# Designing an antibody Fv against mouse Skint8

The site on the Ig-like V-type domain of mouse Selection and upkeep of intraepithelial T-cells protein 8 (Skint8) poses a mixed chemical problem. Its strands present hydrophobic side chains next to charged ones, and its loops are largely polar. A binder has to cover the oily patches while finding partners for the polar groups it shields from water. All structures and binding effects described here are computed predictions, and experiments might show something different.

Target sequence: EKLRVTTPTRHLLARVGGQAELSCQVIPPHSVMHMEVRWFRSGHSQPVYLYRGGHKMSEEAAPEYANRTEFVKEAIGEGKVSLRIYNINILDDGPYQCSFNDSGFIDVAIMNLNVT

Starting Fv: VH: QVQLVQSGAEVKKPGASVKVSCKASGYTDNRYFINWMRQAPGQGLEWMGWIVLLIPLTKYADKFQGRVTFTLDTSISTAYMELSRLRSDDTAVYYCARQKLNETYFDYWGQGTLVTVSS VL: DVVMTQSPLSLPVTLGQPASISCRSSQSLLSRFGITALHWYLQKPGQSPQLLIYKASNRASGVPDRFSGSGSGTDFTLKISRVEAEDVGVYYCMQNVKWPVTFGQGTKLEIK

Predicted starting complex, target first:
Amino acid sequence: EKLRVTTPTRHLLARVGGQAELSCQVIPPHSVMHMEVRWFRSGHSQPVYLYRGGHKMSEEAAPEYANRTEFVKEAIGEGKVSLRIYNINILDDGPYQCSFNDSGFIDVAIMNLNVT
Amino acid sequence: QVQLVQSGAEVKKPGASVKVSCKASGYTDNRYFINWMRQAPGQGLEWMGWIVLLIPLTKYADKFQGRVTFTLDTSISTAYMELSRLRSDDTAVYYCARQKLNETYFDYWGQGTLVTVSS
Amino acid sequence: DVVMTQSPLSLPVTLGQPASISCRSSQSLLSRFGITALHWYLQKPGQSPQLLIYKASNRASGVPDRFSGSGSGTDFTLKISRVEAEDVGVYYCMQNVKWPVTFGQGTKLEIK
Repeated sequence: EKLRVTTPTRHLLARVGGQAELSCQVIPPHSVMHMEVRWFRSGHSQPVYLYRGGHKMSEEAAPEYANRTEFVKEAIGEGKVSLRIYNINILDDGPYQCSFNDSGFIDVAIMNLNVT
Repeated sequence: QVQLVQSGAEVKKPGASVKVSCKASGYTDNRYFINWMRQAPGQGLEWMGWIVLLIPLTKYADKFQGRVTFTLDTSISTAYMELSRLRSDDTAVYYCARQKLNETYFDYWGQGTLVTVSS
Repeated sequence: DVVMTQSPLSLPVTLGQPASISCRSSQSLLSRFGITALHWYLQKPGQSPQLLIYKASNRASGVPDRFSGSGSGTDFTLKISRVEAEDVGVYYCMQNVKWPVTFGQGTKLEIK
């Protein structure tokens, strides 16, 4: 049985001033509470959001997202998580990746945020 | 046909650095790790760490932390391993090997690069 | 670190006879996702390693059916039903359930 990371949100639209929800999940369903979860942007060295050891790792994330993101983890026991980004601006446009990382395992899904 | 082609053999003096390249061809995506191993003469395999192509993540084995650096040039599908402050016991064949994301085995290996460290 | 122990380390075999190699780990190689991360590689003389068996029991593409793998948890076996001259080399087991990735010491198979 092959574990994979996917996203139902491959293509997203958001208006300037609005919000976006970047969703990721593992299939088949497994808890990802113990995993390291990241959202990245292409070409950026700091993650948009980092979750490790049950905690947000604010010091390692890009400061322009620190006060306008929310990690949605209600379904984390089923392997589903989302990152909400509030107050969208034109510089938020582009591809994002989410990764799930646990000893011996990494997989990644890609999603595109189009800002209008 | 997937191939990993490594740079040629190197002879170095103690204290120098070496940079080994690993060029991938025949791939349709970048959803994989490149793992680095070495094998001293007459010895077994030793894992040095990995680099992921798709996202900027690396992992180094503790033994090499601080001396080894993995980098990528994605425009030419090439991974690099640089080992600094070389010692004679770094003499080995260095291998790169591919591991797909979400798998745990190495499906393709480079041909190996002999690095000899001698005075 | 997960310690991988192979036996025997030297395996002289008569051509056409069976061979068996054991690999034991210091902890279970079953991941929390139900995947057994135990893999076998063959390094033929003068060559780089090549994948032989993955996930304990699955033959890699192009590997003859005289090779088989079995085992679970901490105890694994590679078998060759009839050894041929091309099987000469060093066999390694590898775990990748936890980093650092670790290998067994190797088993050198020779025709006697």

HC and LC mark the binder's heavy and light chains. Numbering runs sequentially along each chain and follows no antibody scheme.

1. Does LC Phe33Arg make the binder stick better to the target? No, predicted binding is worse, so the starting design stays. The phenylalanine rests against target Leu3, His30 and Met35, whereas arginine keeps only Leu3 and adds Phe105. HC Asn102 also loses its backbone hydrogen bond with target Ile106. This largely nonpolar patch probably suits a ring better than a charge.

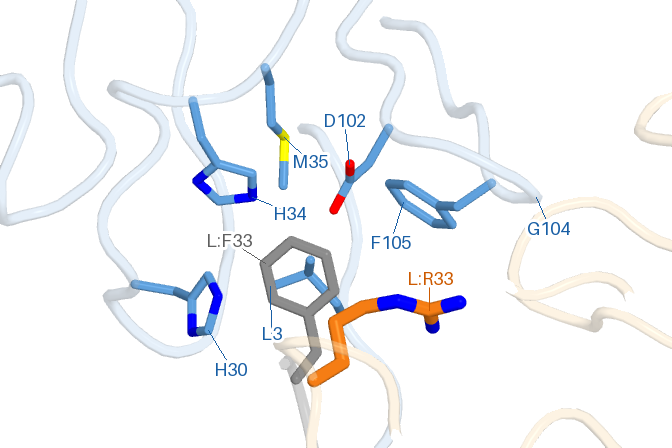
LC Phe33Arg is shown with the old side chain in gray, the new one in orange, and target residues including Leu3, His30, Met35 and Phe105 in blue. In every panel, a dashed line is a polar contact in that particular model; some don't hold up in repeat predictions, and the text doesn't count them.

2. If HC Arg31Leu goes into the binder, is the complex more or less stable? It is predicted to be far less stable, and the substitution is dropped. Arginine forms a salt bridge with target Asp107 and a hydrogen bond to the backbone of Val108. Leucine's side chain can supply neither, which is a likely cause, although the variant has no reliable modelled placement.

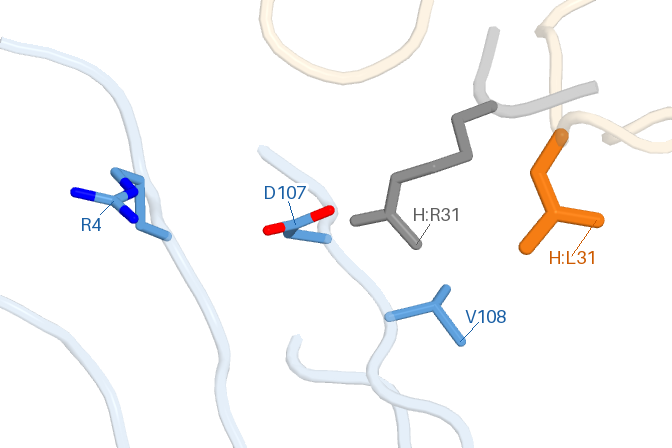
HC Arg31Leu is shown with target Arg4, Asp107 and Val108.

3. Does HC Asn102Asp/LC Trp99Ile render the binder less effective? Yes, far less effective in the prediction, so neither substitution is kept. The asparagine touches target Lys2, Phe105 and Asp107 and hydrogen-bonds with the backbones of Leu3 and Ile106. The tryptophan covers target Asn101 through Gly104, plus Ile106. The new contacts are too uncertain to describe. Repulsion from target Asp107 is plausible, but the two substitutions' effects cannot be separated.

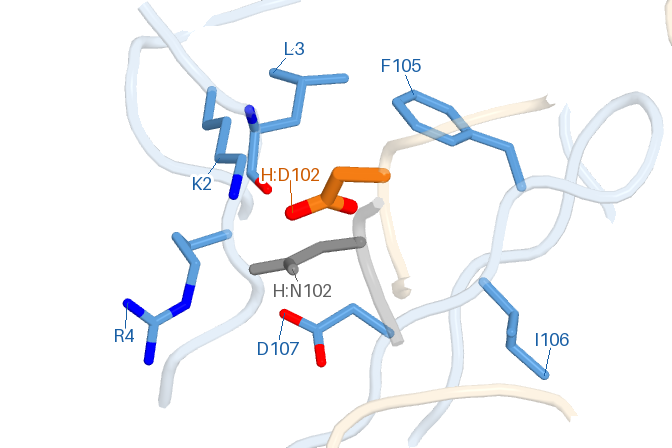
HC Asn102Asp is shown with target Lys2, Leu3, Phe105, Ile106 and Asp107.

4. Should HC Asn102Gly go into affinity maturation? Yes, it boosts predicted binding and gives the best design so far. Glycine gives up the contacts with target Lys2, Leu3, Phe105 and Asp107 but keeps the backbone-to-backbone hydrogen bond with Ile106. HC Leu54 also gains contact with target Ile110. The main chain seems to matter most here, and glycine may let it settle with less strain.

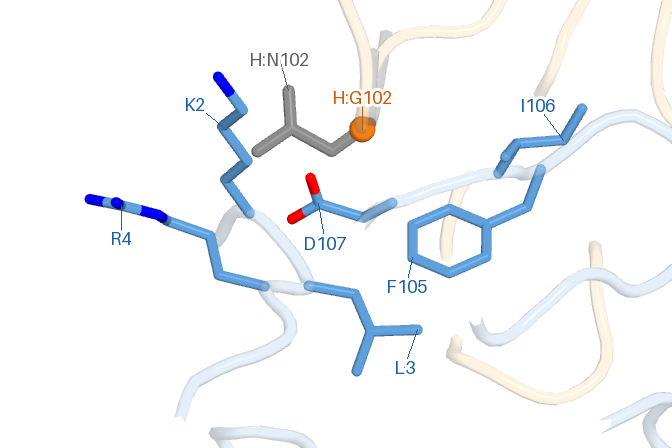
HC Asn102Gly is shown with target Lys2, Leu3, Phe105, Ile106 and Asp107.

5. What would you expect from HC Gly102Arg? Expect weaker binding, so glycine stays. Arginine keeps the backbone bond, lies against target Arg4, Phe105 and Asp107, and forms a salt bridge with Asp107. However, its positive charge sits near that of target Arg4, LC Lys55 comes near target Lys2, and HC Leu101 loses contact with target Ile106 and Asp107. Repulsion and disturbed packing may outweigh the new salt bridge.

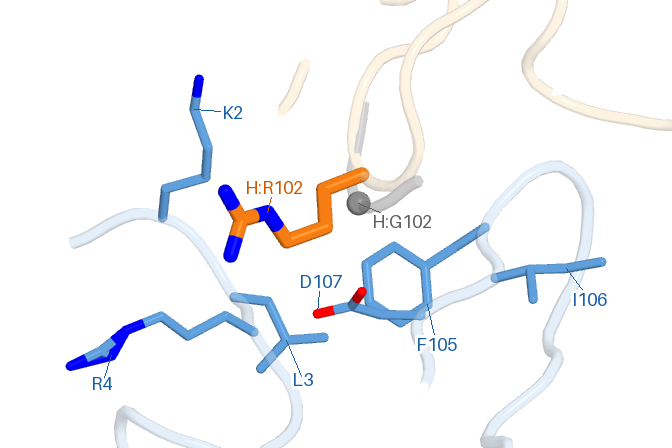
HC Gly102Arg is shown with target Arg4, Phe105, Ile106 and Asp107.

6. Does HC Val52Asp help the binder hold the target? No, computed binding is much worse, and valine is retained. Valine only grazes target Ile106, and the aspartate variant cannot be placed with confidence, so the contacts explain little. One possibility is that a charge is costly to bury beside this hydrophobic residue.

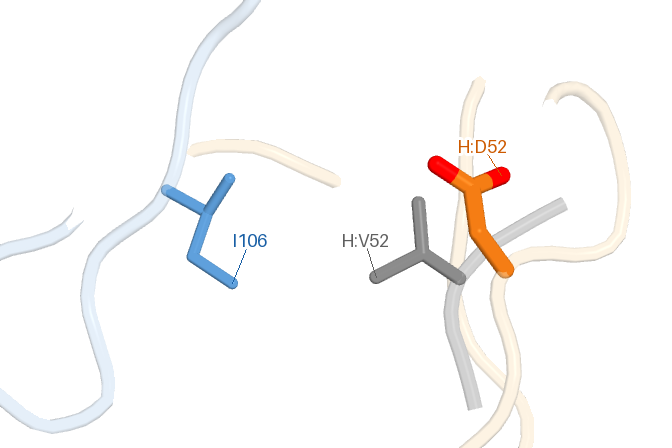
HC Val52Asp is shown with target Ile106.

7. With HC Leu57Tyr/LC Val97Ile, is the complex more or less stable? The modelled complex is much less stable, and the pair is set aside. Leucine lies against target Arg38 and Phe40, while tyrosine keeps Arg38, loses Phe40 and hydrogen-bonds to Glu36 and Asn101. LC Val97 only brushes target Ser103 and Gly104, and isoleucine makes backbone hydrogen bonds to both. Elsewhere, HC Ile55 loses target Val108, and LC Trp99 loses target Asp102 and its bond to Ser103. The added hydrogen bonds apparently fail to repay these losses, though neither substitution can be blamed alone.

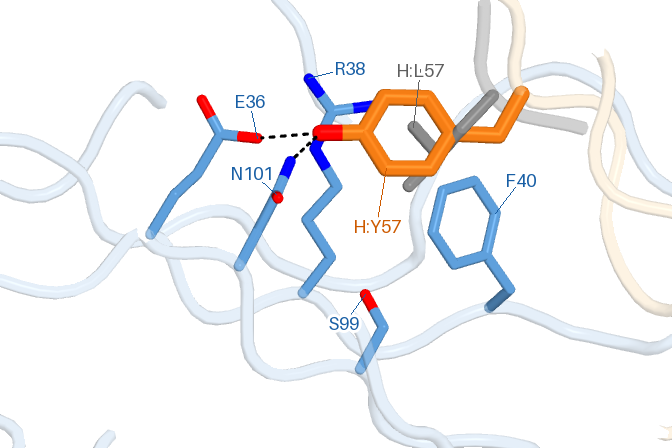
HC Leu57Tyr is shown with target Glu36, Arg38, Phe40 and Asn101.

8. Does HC Arg31Thr make the binder less effective? Yes, predicted binding falls, and arginine stays. Threonine makes no lasting target contact, so the salt bridge with target Asp107 and the hydrogen bond to Val108 both disappear. Together with the leucine result, this suggests that the position needs arginine's reach and charge.

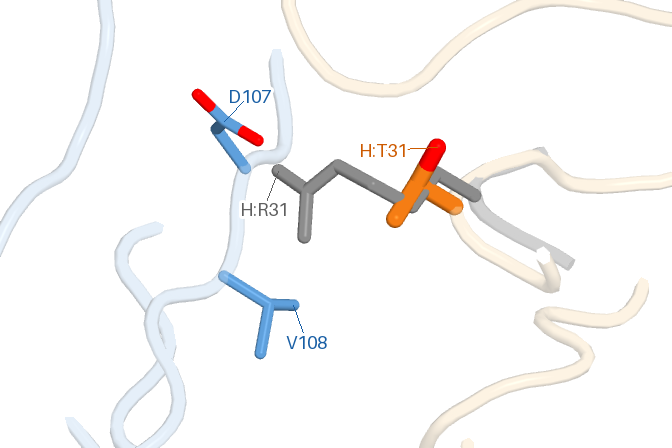
HC Arg31Thr is shown with target Asp107 and Val108.

9. Does HC Gly102Tyr belong in affinity maturation? No, it severely undermines predicted binding and is left out. Glycine pairs its backbone with target Ile106, whereas the tyrosine variant yields no dependable bound structure. Since glycine also outranks asparagine and arginine, this position probably has little room for a side chain or needs glycine's backbone freedom.

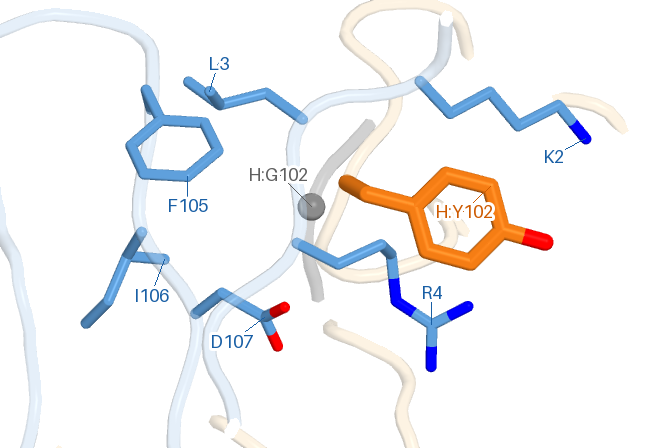
HC Gly102Tyr is shown with target Lys2, Arg4, Phe105, Ile106 and Asp107.

10. What should happen if HC Leu57His is tested against the target? Expect much weaker binding, so leucine remains. Its packing against target Arg38 and Phe40 gives way to glancing contacts with Arg38 and Asn101, and HC Pro56 loses target Ser45. The flat, polar ring seems to fill this space less well than a branched aliphatic chain.

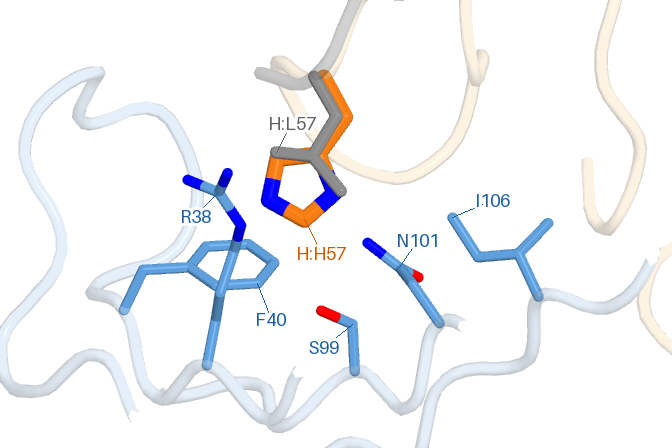
HC Leu57His is shown with target Arg38, Phe40 and Asn101.

11. Does HC Phe33Leu make the binder stick better? Yes, predicted binding improves, and the substitution joins HC Gly102 in the best design so far. Both side chains contact target Ile106. LC Trp99 gains target Phe105 but loses Ile106 and its hydrogen bond to Ser103, while HC Leu57 loses target Phe40. The smaller hydrophobic residue may fit more easily, but the contacts do not clearly explain the gain.

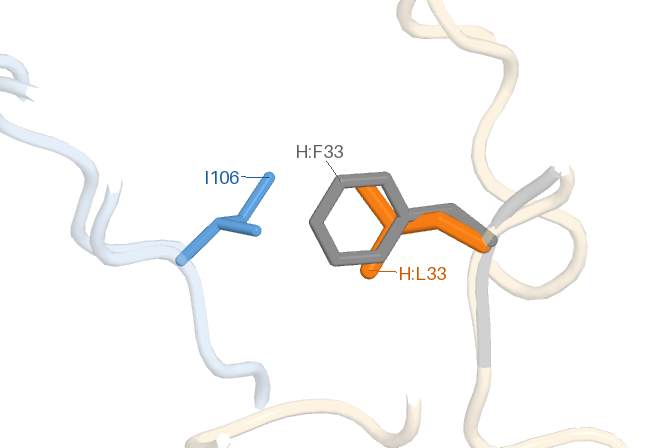
HC Phe33Leu is shown with target Ile106.

12. Would HC Leu57Trp leave the complex more or less stable? Far less stable, by prediction, so it is not carried forward. Leucine now contacts target Arg38, and tryptophan adds Asn101 and Ile106. HC Gln99 gains a hydrogen bond to target Gly104, but HC Pro56 loses target Ser45, and LC Trp99 trades target Asp102 and Phe105 for Asn101 and Ile106. The large ring may make its extra contacts by displacing the surrounding interface.

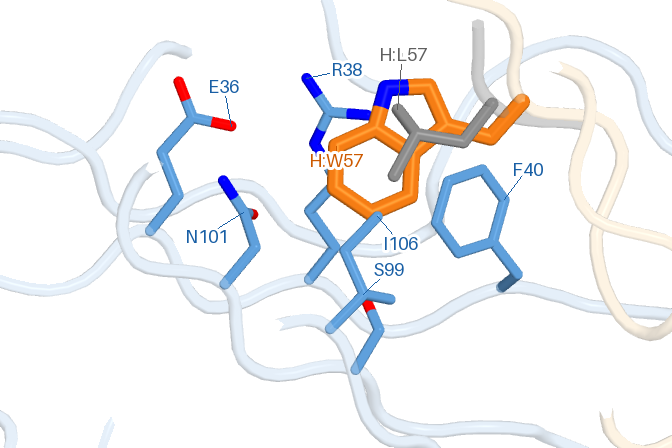
HC Leu57Trp is shown with target Arg38, Phe40, Asn101 and Ile106.

13. Does LC Ala37Val/Trp99Ser render the binder less effective? No, it is predicted to be more effective, and both substitutions enter the best design so far. Neither alanine nor valine at LC 37 steadily touches the target. Tryptophan spans target Asp102 through Phe105, whereas serine contacts just Ser103, with a backbone hydrogen bond. HC Gln99 gains a bond to the backbone of target Gly104, and LC Ile35 reaches target Glu1. In exchange, HC Trp50 loses target Ile106 and LC Arg32 loses its salt bridge with target Asp102. Serine may let this target loop sit more comfortably, but the credit belongs to the pair.

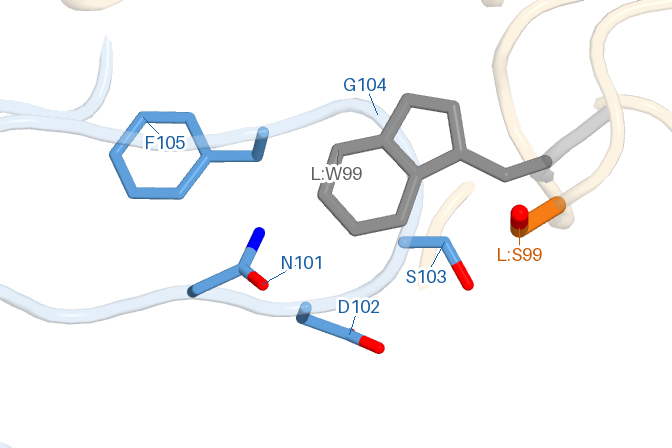
LC Trp99Ser is shown with target Asn101, Asp102, Ser103, Gly104 and Phe105.

14. What would you expect from HC Leu54Tyr? Expect far weaker binding, so leucine is kept. Leucine contacts both target Val108 and Ile110, while tyrosine holds only Val108. HC Pro56 also loses target Ser45, and LC Ile35 loses target Glu1. The longer, rigid side chain probably fits this aliphatic patch poorly and shifts the binder.

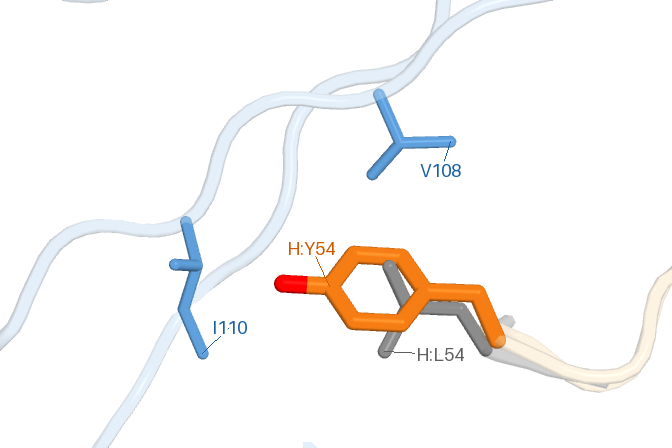
HC Leu54Tyr is shown with target Val108 and Ile110.

The overall best design comes from step 13 and carries HC Phe33Leu/Asn102Gly and LC Ala37Val/Trp99Ser. Its predicted binding is far better than that of the starting design, and its interface is modelled with confidence.

Final Fv: VH: QVQLVQSGAEVKKPGASVKVSCKASGYTDNRYLINWMRQAPGQGLEWMGWIVLLIPLTKYADKFQGRVTFTLDTSISTAYMELSRLRSDDTAVYYCARQKLGETYFDYWGQGTLVTVSS VL: DVVMTQSPLSLPVTLGQPASISCRSSQSLLSRFGITVLHWYLQKPGQSPQLLIYKASNRASGVPDRFSGSGSGTDFTLKISRVEAEDVGVYYCMQNVKSPVTFGQGTKLEIK

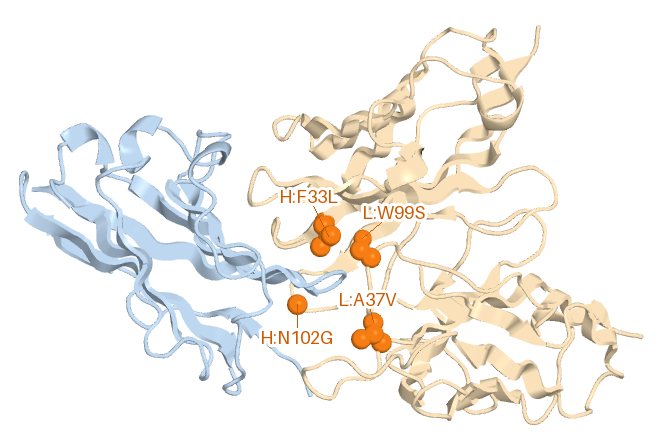
The final complex is shown with the target in pale blue, the binder in pale orange, and the side chains that differ from the start as orange spheres.

The predictions favor a binder anchored on the target strand from Ile106 to Val108. HC Arg31 supplies a long, positive side chain for target Asp107, HC Leu101 lies along the strand, and HC Gly102 pairs with its backbone. Around this anchor, they favor aliphatic side chains of moderate size: HC Leu33 on target Ile106, HC Leu54 on target Val108 and Ile110, HC Ile55 on target Phe40 and Val108, and HC Leu57 on target Arg38. Toward the target's loops, they favor aromatic LC Phe33 against target Leu3, His30 and Met35, and small LC Ser99 at target Ser103, at least when accompanied by LC Val37.

The predictions disfavor replacing HC Arg31 with a shorter neutral residue, adding bulk at HC 102, placing rings at HC 54 or HC 57, and introducing aspartate at HC 52 or arginine at LC 33. On this surface they tend to reward side chains that fit without crowding, even where a larger one would touch more of the target.